The target is the bacterial HTH-type transcriptional regulator GlnR.

Target sequence: MSLSKITAHMVKIDPDMPLYSIGVVEDILGIPQRILRTYEEKGVIRPSRSDTNRRLYSQTDLSKIQYVHYLTHIKKVNLSGVKEIFDLLGKIPAEAREIILAESEQEIQALSEEKKKILHEGAEDIEKEILTK

Starting nanobody, numbered sequentially along the chain: QVQLQESGGGLVQAGGSLRLSCAASRSLSINTTMNWYRQPPGMQRELVATITVGNIAGYADSVKGRFTISRDRARNTVYLQMNSLKPEDTGVYYCNAAVTWPFAPDTYEYWGQGTQVTVSS

Computed backbone of the complex, before any changes:
């Protein structure tokens, strides 16, 4: 058996593999755990569960969470609107979806440090209006 | 479009060390996994090390314990520290960024041009 066969199981990390606890997601994205739990409660994000029933998020989940947070806190879309956007994104060709999501990622990355602070620290007030509808 | 540029390759004696760098032309997506591949002479390209945005790292068995991948997101740079180098580590080392988009199983990849690493006995 060659070394290439042994290393074949060392493939790229599956983007849907459950990797991150909710606290790690908060650290990576800067989104409070309370908001992350609300996204699950409202059915917008569905993380996996560990054997001890703790939430585990994948790389794909991080991408979804970031886009949801952008829609709710930058674009002021309520969760009903977010769900409609997700449904529409699922119906368009993957290439078009990729362009739309890449543009939102660039906008998020271009936010000023002041806006990033407001996004993370001021989200509770905006969240109450957006997430309760 | 993202461009990846590797550096730090060269000629080194067995037992030596090198540090490879991979700089991205702009900030990469939060859902990007960074990878190092190598292509030994006359062989196919193989995955050497991988690192997620959350600093979860994986290594090929042949380099485990000798190589360390790390990521500096503020500088859009990924590093591969290569210690205790062996002649079989010789090859062209490529940086790869694998970007995962939500709602699609597709992964979009960016590749660097590669940097030569030669380990002499």
């Amino acid at each position: 058996m060659s070394l290439s066969k042994i290393t074949a199981h060392m493939v790229k990390i599956d983007p849907d593999m459950p990797l991150y606890s909710i606290g790690v997601v908060e650290d990576i994205l800067g989104i409070p755990q309370r908001i992350l739990r609300t996204y699950e409660e409202k059915g917008v994000i569905r993380p996996s569960r560990s054997d001890t029933n703790r939430r585990l998020y994948s790389q794909t989940d991080l991408s979804k969470i970031q886009y949801v947070h952008y829609l709710t806190h930058i674009k002021k879309v309520n969760l009903s609107g977010v769900k409609e956007i997700f449904d529409l994104l699922g119906k368009i060709p993957a290439e078009a979806r990729e362009i739309i999501l890449a543009e939102s990622e660039q906008e998020i990355q271009a936010l000023s440090e002041e806006k990033k602070k407001i996004l993370h620290e001021g989200a509770e007030d905006i969240e109450k209006e957006i997430l309760t509808k | 479009q993202v461009q990846l540029q590797e550096s730090g390759g060269g000629l080194v004696q067995a037992g030596g060390s090198l540090r490879l760098s991979c700089a991205a032309s702009r900030s990469l997506s939060i859902n990007t996994t960074m990878n190092w591949y190598r292509q030994p002479p006359g062989m196919q390209r193989e995955l050497v090390a991988t690192i997620t945005v959350g600093n979860i790292a994986g290594y090929a068995d042949s380099v485990k314990g000798r190589f360390t991948i790390s990521r500096d997101r503020a500088r859009n740079t990924v590093y591969l520290q290569m210690n205790s180098l062996k002649p079989e580590d010789t090859g062209v080392y490529y940086c790869n960024a694998a970007v995962t988009w939500p709602f699609a199983p597709d992964t979009y990849e960016y590749w660097g041009q590669g940097t030569q690493v030669t380990v002499s006995s």

All structures and binding effects here are computed estimates that only experiments could confirm.

## Design 1: T50I

With T50I in place, the target is predicted to be engaged less well than by the starting nanobody, our first incumbent. Thr50 in CDR2 rests against the target's Ile13. Isoleucine looks a natural partner for that greasy side chain, but the variant has no reliable pose to explain the loss.

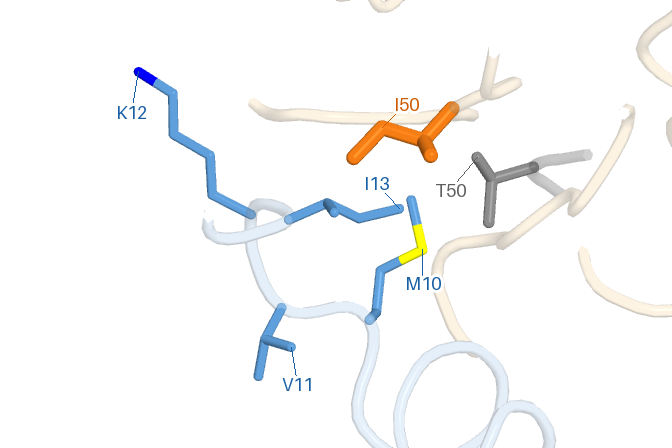
T50I near the target's Met10, Val11, Lys12 and Ile13, with the old side chain gray, the new one orange and target residues blue. Dashes in these pictures mark polar contacts in a single prediction; a bond that most other predictions lack is treated as absent in the text.

## Design 2: N31D, G54L, F103V

For N31D, G54L and F103V, the predicted verdict is unfavorable. In the incumbent, Asn31 in CDR1 meets the target's Ser63, the backbone of Gly54 in CDR2 hydrogen-bonds to its Tyr20, and Phe103 in CDR3 lies against its Lys64 and Phe86. The variant's placement is uncertain, and no single mutation can be blamed.

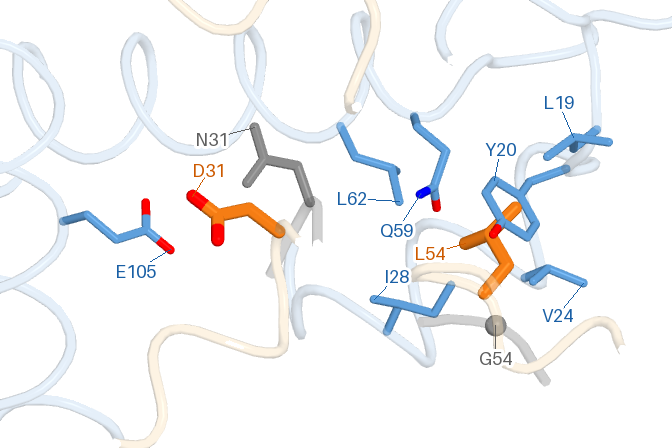
G54L and N31D laid onto the earlier pose, near the target's Tyr20, Ile28, Gln59 and Leu62.

## Design 3: Y59S, T100V, E109R

Against the incumbent, the Y59S, T100V, E109R variant roughly ties on predicted affinity. The pose shifts. Val100 in CDR3 keeps threonine's contact with the target's Pro15, adds its Gln59 and Thr60, and makes a backbone hydrogen bond to its Ser63. However, the binder's Ile30 loses a backbone bond to the target's Glu105, perhaps offsetting the gains. Binder positions 59 and 109 stay peripheral.

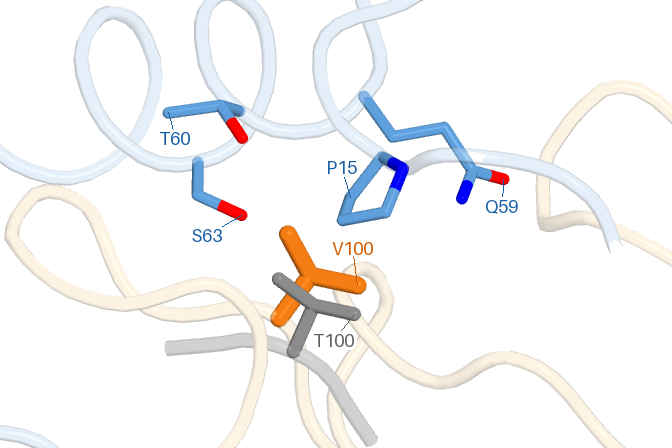
T100V with the target's Pro15, Gln59, Thr60 and Ser63.

## Design 4: Y59F, F103K, T107L

With Y59F, F103K and T107L in place, predicted binding falls. The binder's Tyr59 only grazes the target's Met10, and Thr107 has no steady partner. A new positive charge beside the target's Lys64 makes F103K a plausible suspect, but without a trustworthy pose that remains a guess.

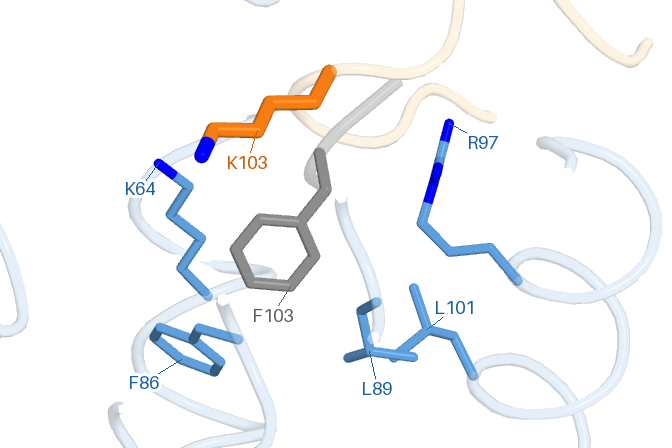
F103K laid onto the earlier pose, near the target's Lys64, Phe86 and Arg97.

## Design 5: L28S, N35Q, T100K

The computed change in binding for L28S, N35Q and T100K is a decrease. Of the original residues, only Thr100 steadily touches the target, at Pro15. Lysine may be too long there, or the CDR1 mutations may disturb the nanobody itself. The pose is too uncertain to say.

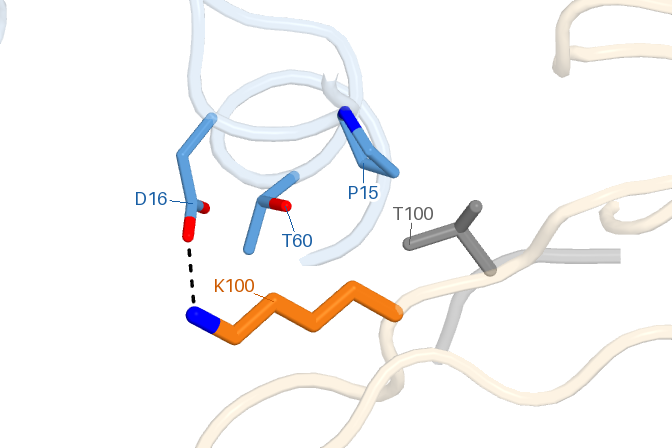
T100K near the target's Pro15, Asp16 and Thr60.

## Design 6: G54S

With G54S alone, the target is predicted to be engaged far less well, and no dependable pose emerges. Gly54 bonds to the target's Tyr20 through its backbone, which serine could also do in principle. The loop may need glycine's unusual backbone angles, or lack room for a side chain.

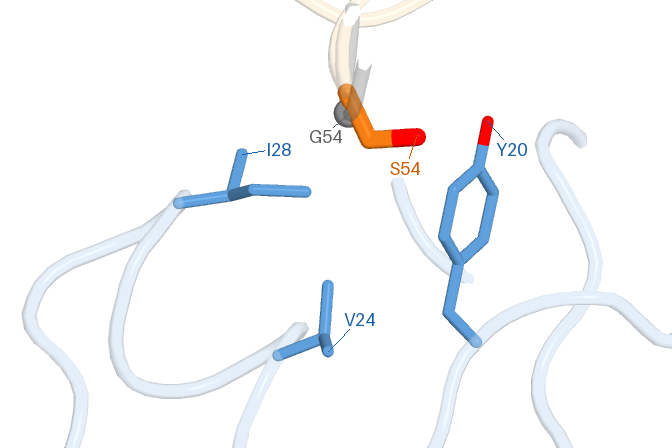
G54S near the target's Tyr20, Val24 and Ile28.

## Design 7: S29D, T100M, F103Y

For S29D, T100M and F103Y, the modelled verdict is unfavorable. The mutations put an acid where Ser29 in CDR1 brushes the target's Glu105, lengthen the side chain by its Pro15, and add a hydroxyl to the ring by its Phe86. Charge repulsion could contribute, but there is no credible pose to check.

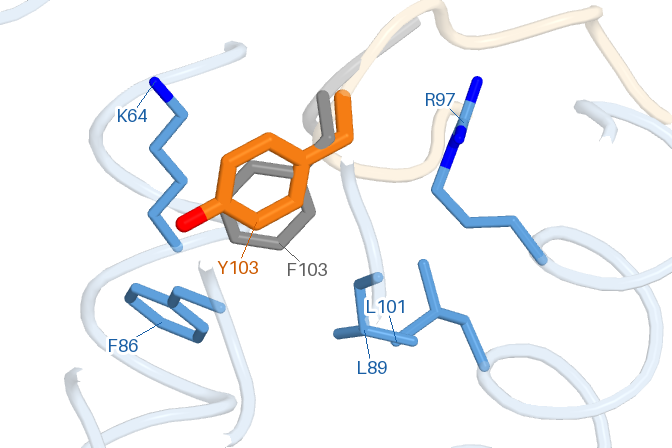
F103Y near the target's Lys64, Phe86, Leu89 and Leu101.

## Design 8: N31G

Against the incumbent, N31G wins on predicted affinity by a wide margin and takes its place. Asn31 presses against the target's Ser63, whereas Gly31 hydrogen-bonds to it through the backbone. Shedding the side chain probably lets CDR1 settle closer to this helix.

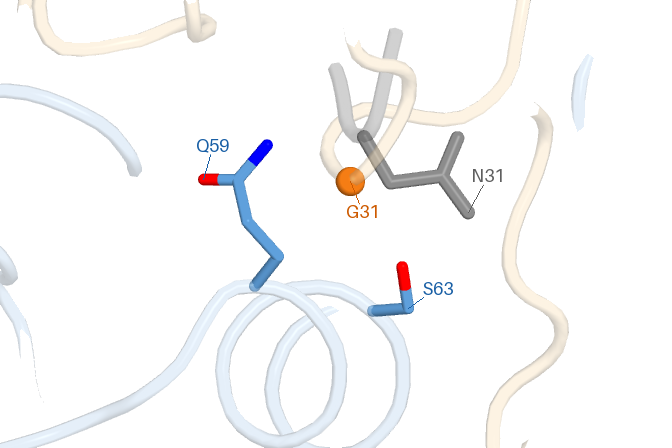
N31G with the target's Gln59 and Ser63.

## Design 9: V53P

With V53P in place, predicted binding falls sharply. Val53 in CDR2 leans on the target's Ile28, while proline moves to its Gln59 and Leu62. Although CDR3 gains contacts, the binder's Leu47, Thr50 and Thr52 lose theirs with the target's Lys12, Ile13 and Gln59, respectively. With these neighbors, a rigid proline seems to unseat the loop.

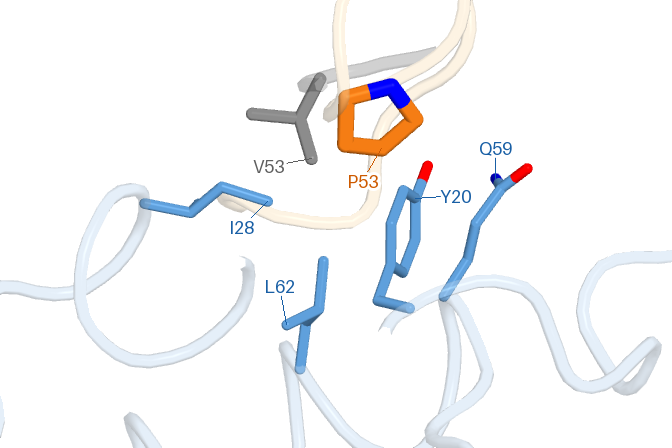
V53P with the target's Tyr20, Ile28, Gln59 and Leu62.

## Design 10: G54F

The computed change for G54F is a large drop in binding. The backbone bond to the target's Tyr20 goes, and Phe54 takes over the contact with its Ile28 from the binder's Val53. Since small serine also fares badly, the position appears to favor glycine itself.

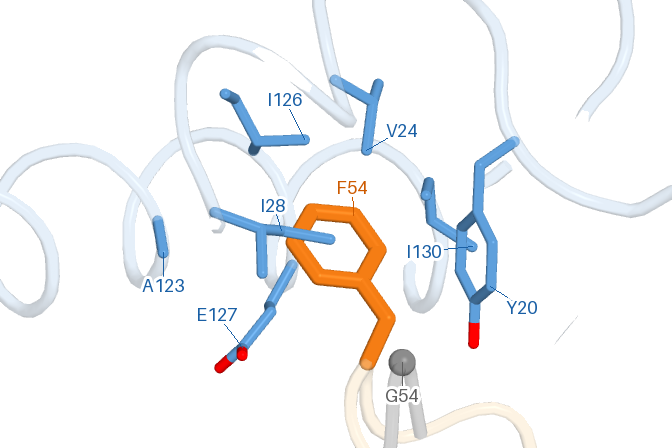
G54F with the target's Tyr20, Val24 and Ile28.

## Design 11: F103Q

With F103Q in place, the target is predicted to be engaged about as well as by the incumbent. Glutamine lies against the target's Phe86 just as phenylalanine does, so an aromatic ring seems dispensable here. The incumbent keeps Phe103.

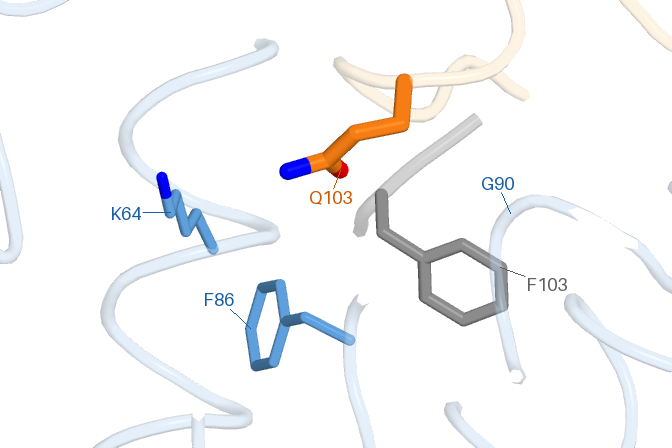
F103Q near the target's Lys64, Phe86 and Gly90, with the old binder laid onto the new pose.

## Design 12: S29L, V99G, A104G

For S29L, V99G and A104G, the predicted verdict is favorable, and this becomes the incumbent. Where Ser29 only skims the target's Glu105, leucine nestles against its Ser63 and Leu101. The new CDR3 glycines make little or no contact but may let the loop adjust, and the binder's Phe103 now reaches the target's Tyr67. Added hydrophobic packing is a plausible cause, though the mutations share the credit.

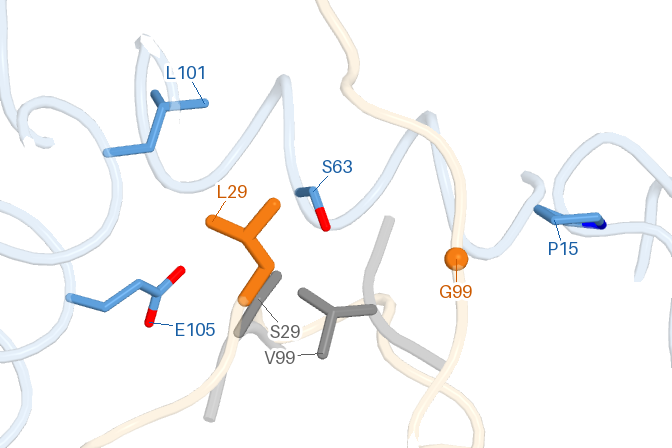
S29L and V99G with the target's Pro15, Ser63, Leu101 and Glu105.

## Design 13: T52I, W101P, E109D

Against the incumbent, the T52I, W101P, E109D variant is about level on predicted affinity and is not kept. Ile52 trades threonine's hydrogen bond to the target's Tyr20 for packing with its Ile13. Pro101 keeps tryptophan's contact with the target's Glu98 but swaps its Leu101 for Ala94. Asp109 preserves a salt bridge to the target's Lys12. These exchanges apparently balance.

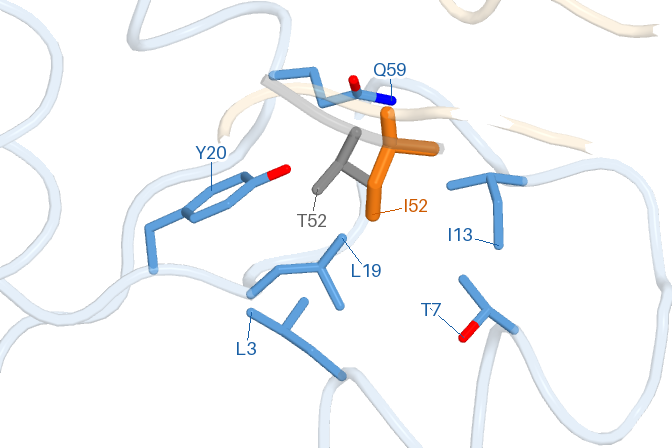
T52I with the target's Ile13, Tyr20 and Gln59.

## Design 14: G58I

With G58I in place, modelled binding falls steeply. Isoleucine turns this CDR2 position's glancing touch on the target's Met10 into real packing. Despite other gains, the binder's Leu29, Ile30 and Thr52 lose hold of the target's Ser63, Leu62 and Gln59, respectively. The added bulk may lever the nanobody away from that helix.

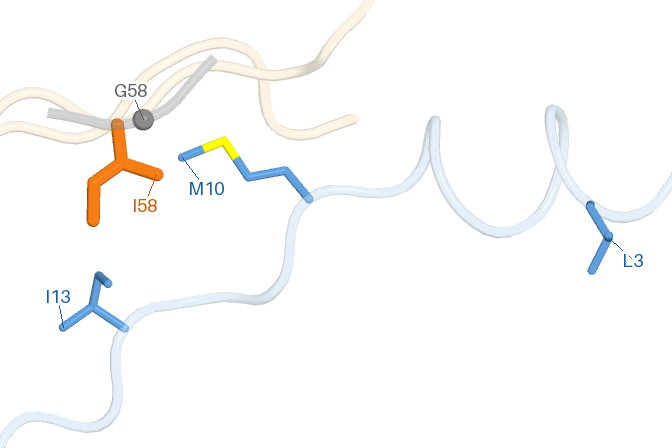
G58I with the target's Leu3, Met10 and Ile13.

## Design 15: L28F, I56V, F103N

The predicted change for L28F, I56V and F103N is a large loss of binding, with no convincing pose. The binder's Leu28 is marginal, but Ile56 covers the target's Leu19 and Tyr20, and Phe103 by now sits among its Lys64, Tyr67, Phe86, Leu89 and Leu101. Shortening both may leave gaps, though neither mutation is tested alone.

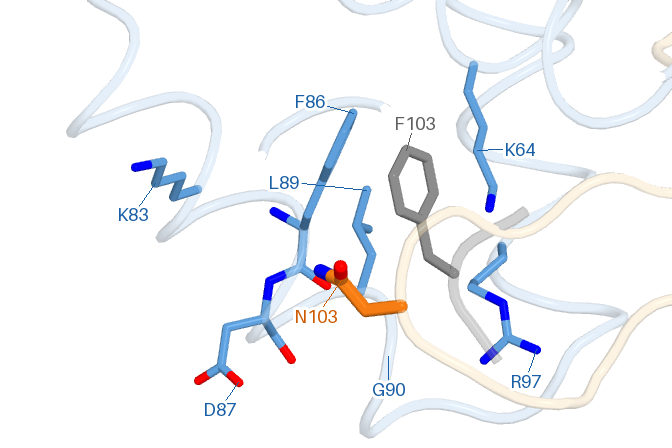
F103N near the target's Lys64, Phe86 and Leu89.

## Design 16: T52V, V53P, W101I

With T52V, V53P and W101I in place, the target is predicted to be engaged better, giving a new incumbent. Val52 stays on the target's Gln59. The binder's positions 52 and 54 stop hydrogen-bonding to the target's Tyr20, but Pro53 bonds to it through the backbone and packs against it, Gln59 and Leu62. Ile101 leaves the target's Leu101 and lies along its Ala94, Arg97 and Glu98.

V53P alone is strongly unfavorable in design 9, so its effect seems to depend on context, whether these companion mutations or those inherited from design 12.

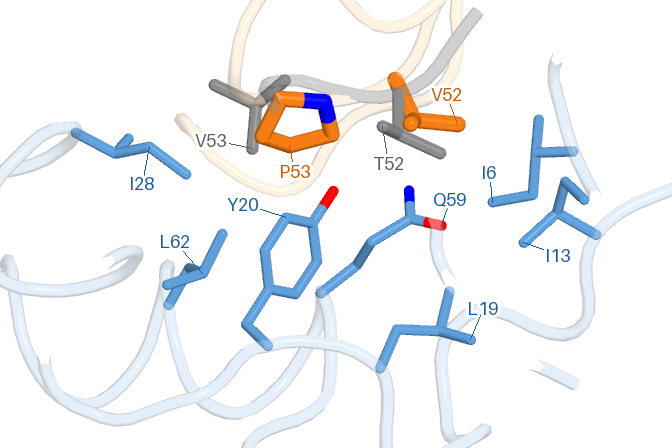
V53P and T52V with the target's Tyr20, Ile28, Gln59 and Leu62.

## Design 17: S27L, Y59L, F103M

For S27L, Y59L and F103M, the computed verdict is neutral, and the incumbent stays. Met103 keeps all of phenylalanine's partners, as suits a long, flexible, hydrophobic side chain. Leu27 in CDR1 replaces serine's hydrogen bond to the target's Gln109 with packing, and Leu59 remains on the fringe.

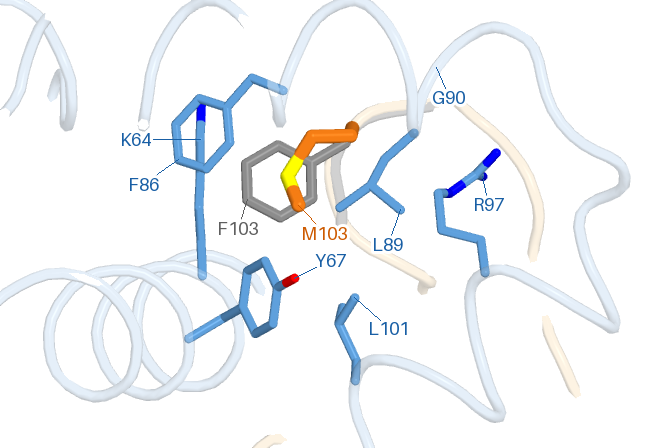
F103M with the target's Lys64, Tyr67, Phe86, Leu89 and Leu101.

## Design 18: Y59H

Against the incumbent, Y59H essentially ties on predicted affinity and is not carried forward. Histidine, like tyrosine, scarcely reaches the target's Met10, which probably explains the indifference.

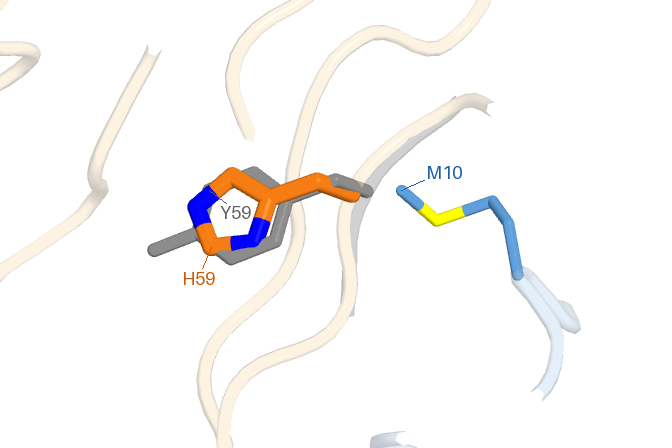
Y59H beside the target's Met10.

## What the target wants

The best overall is design 16, which carries S29L, N31G, T52V, V53P, V99G, W101I and A104G. It has a confidently modelled interface and is predicted to bind far better than the start.

Final sequence: QVQLQESGGGLVQAGGSLRLSCAASRSLLIGTTMNWYRQPPGMQRELVATIVPGNIAGYADSVKGRFTISRDRARNTVYLQMNSLKPEDTGVYYCNAAGTIPFGPDTYEYWGQGTQVTVSS

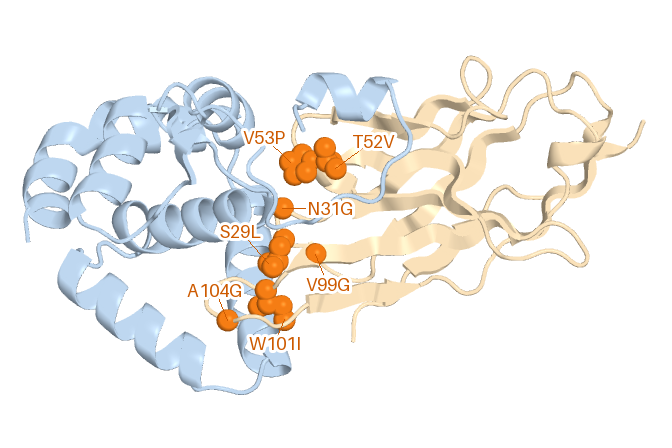
The final complex, with the target pale blue, the binder pale orange and side chains that differ from the start as orange spheres.

The predictions favor a close fit to the target helix bearing Gln59, Leu62 and Ser63. Glycine at binder position 31, whose backbone bonds to that helix, is the clearest gain, and hydrophobic Leu29 and Ile30 pack alongside it. In CDR2, Val52 and Pro53 fit against the target's Gln59 and Tyr20, though proline is favored only in combination.

In CDR3, the models favor phenylalanine or methionine at 103 for the largely hydrophobic patch of the target's Tyr67, Phe86, Leu89 and Leu101, although glutamine is tolerated in an earlier design. Position 101 needs no tryptophan, and 100 accepts compact threonine or valine. Around this core, the binder's Arg26, Arg73 and Asp106 form salt bridges with the target's Glu98, Glu105 and Arg97, respectively, though none is tested by mutation.

The predictions argue against replacing the binder's Gly54, and against isoleucine at 50 or 58, while changing its Tyr59 offers little. Above all, they disfavor gaining a peripheral contact at the cost of the grip on the target's Gln59 to Ser63 stretch.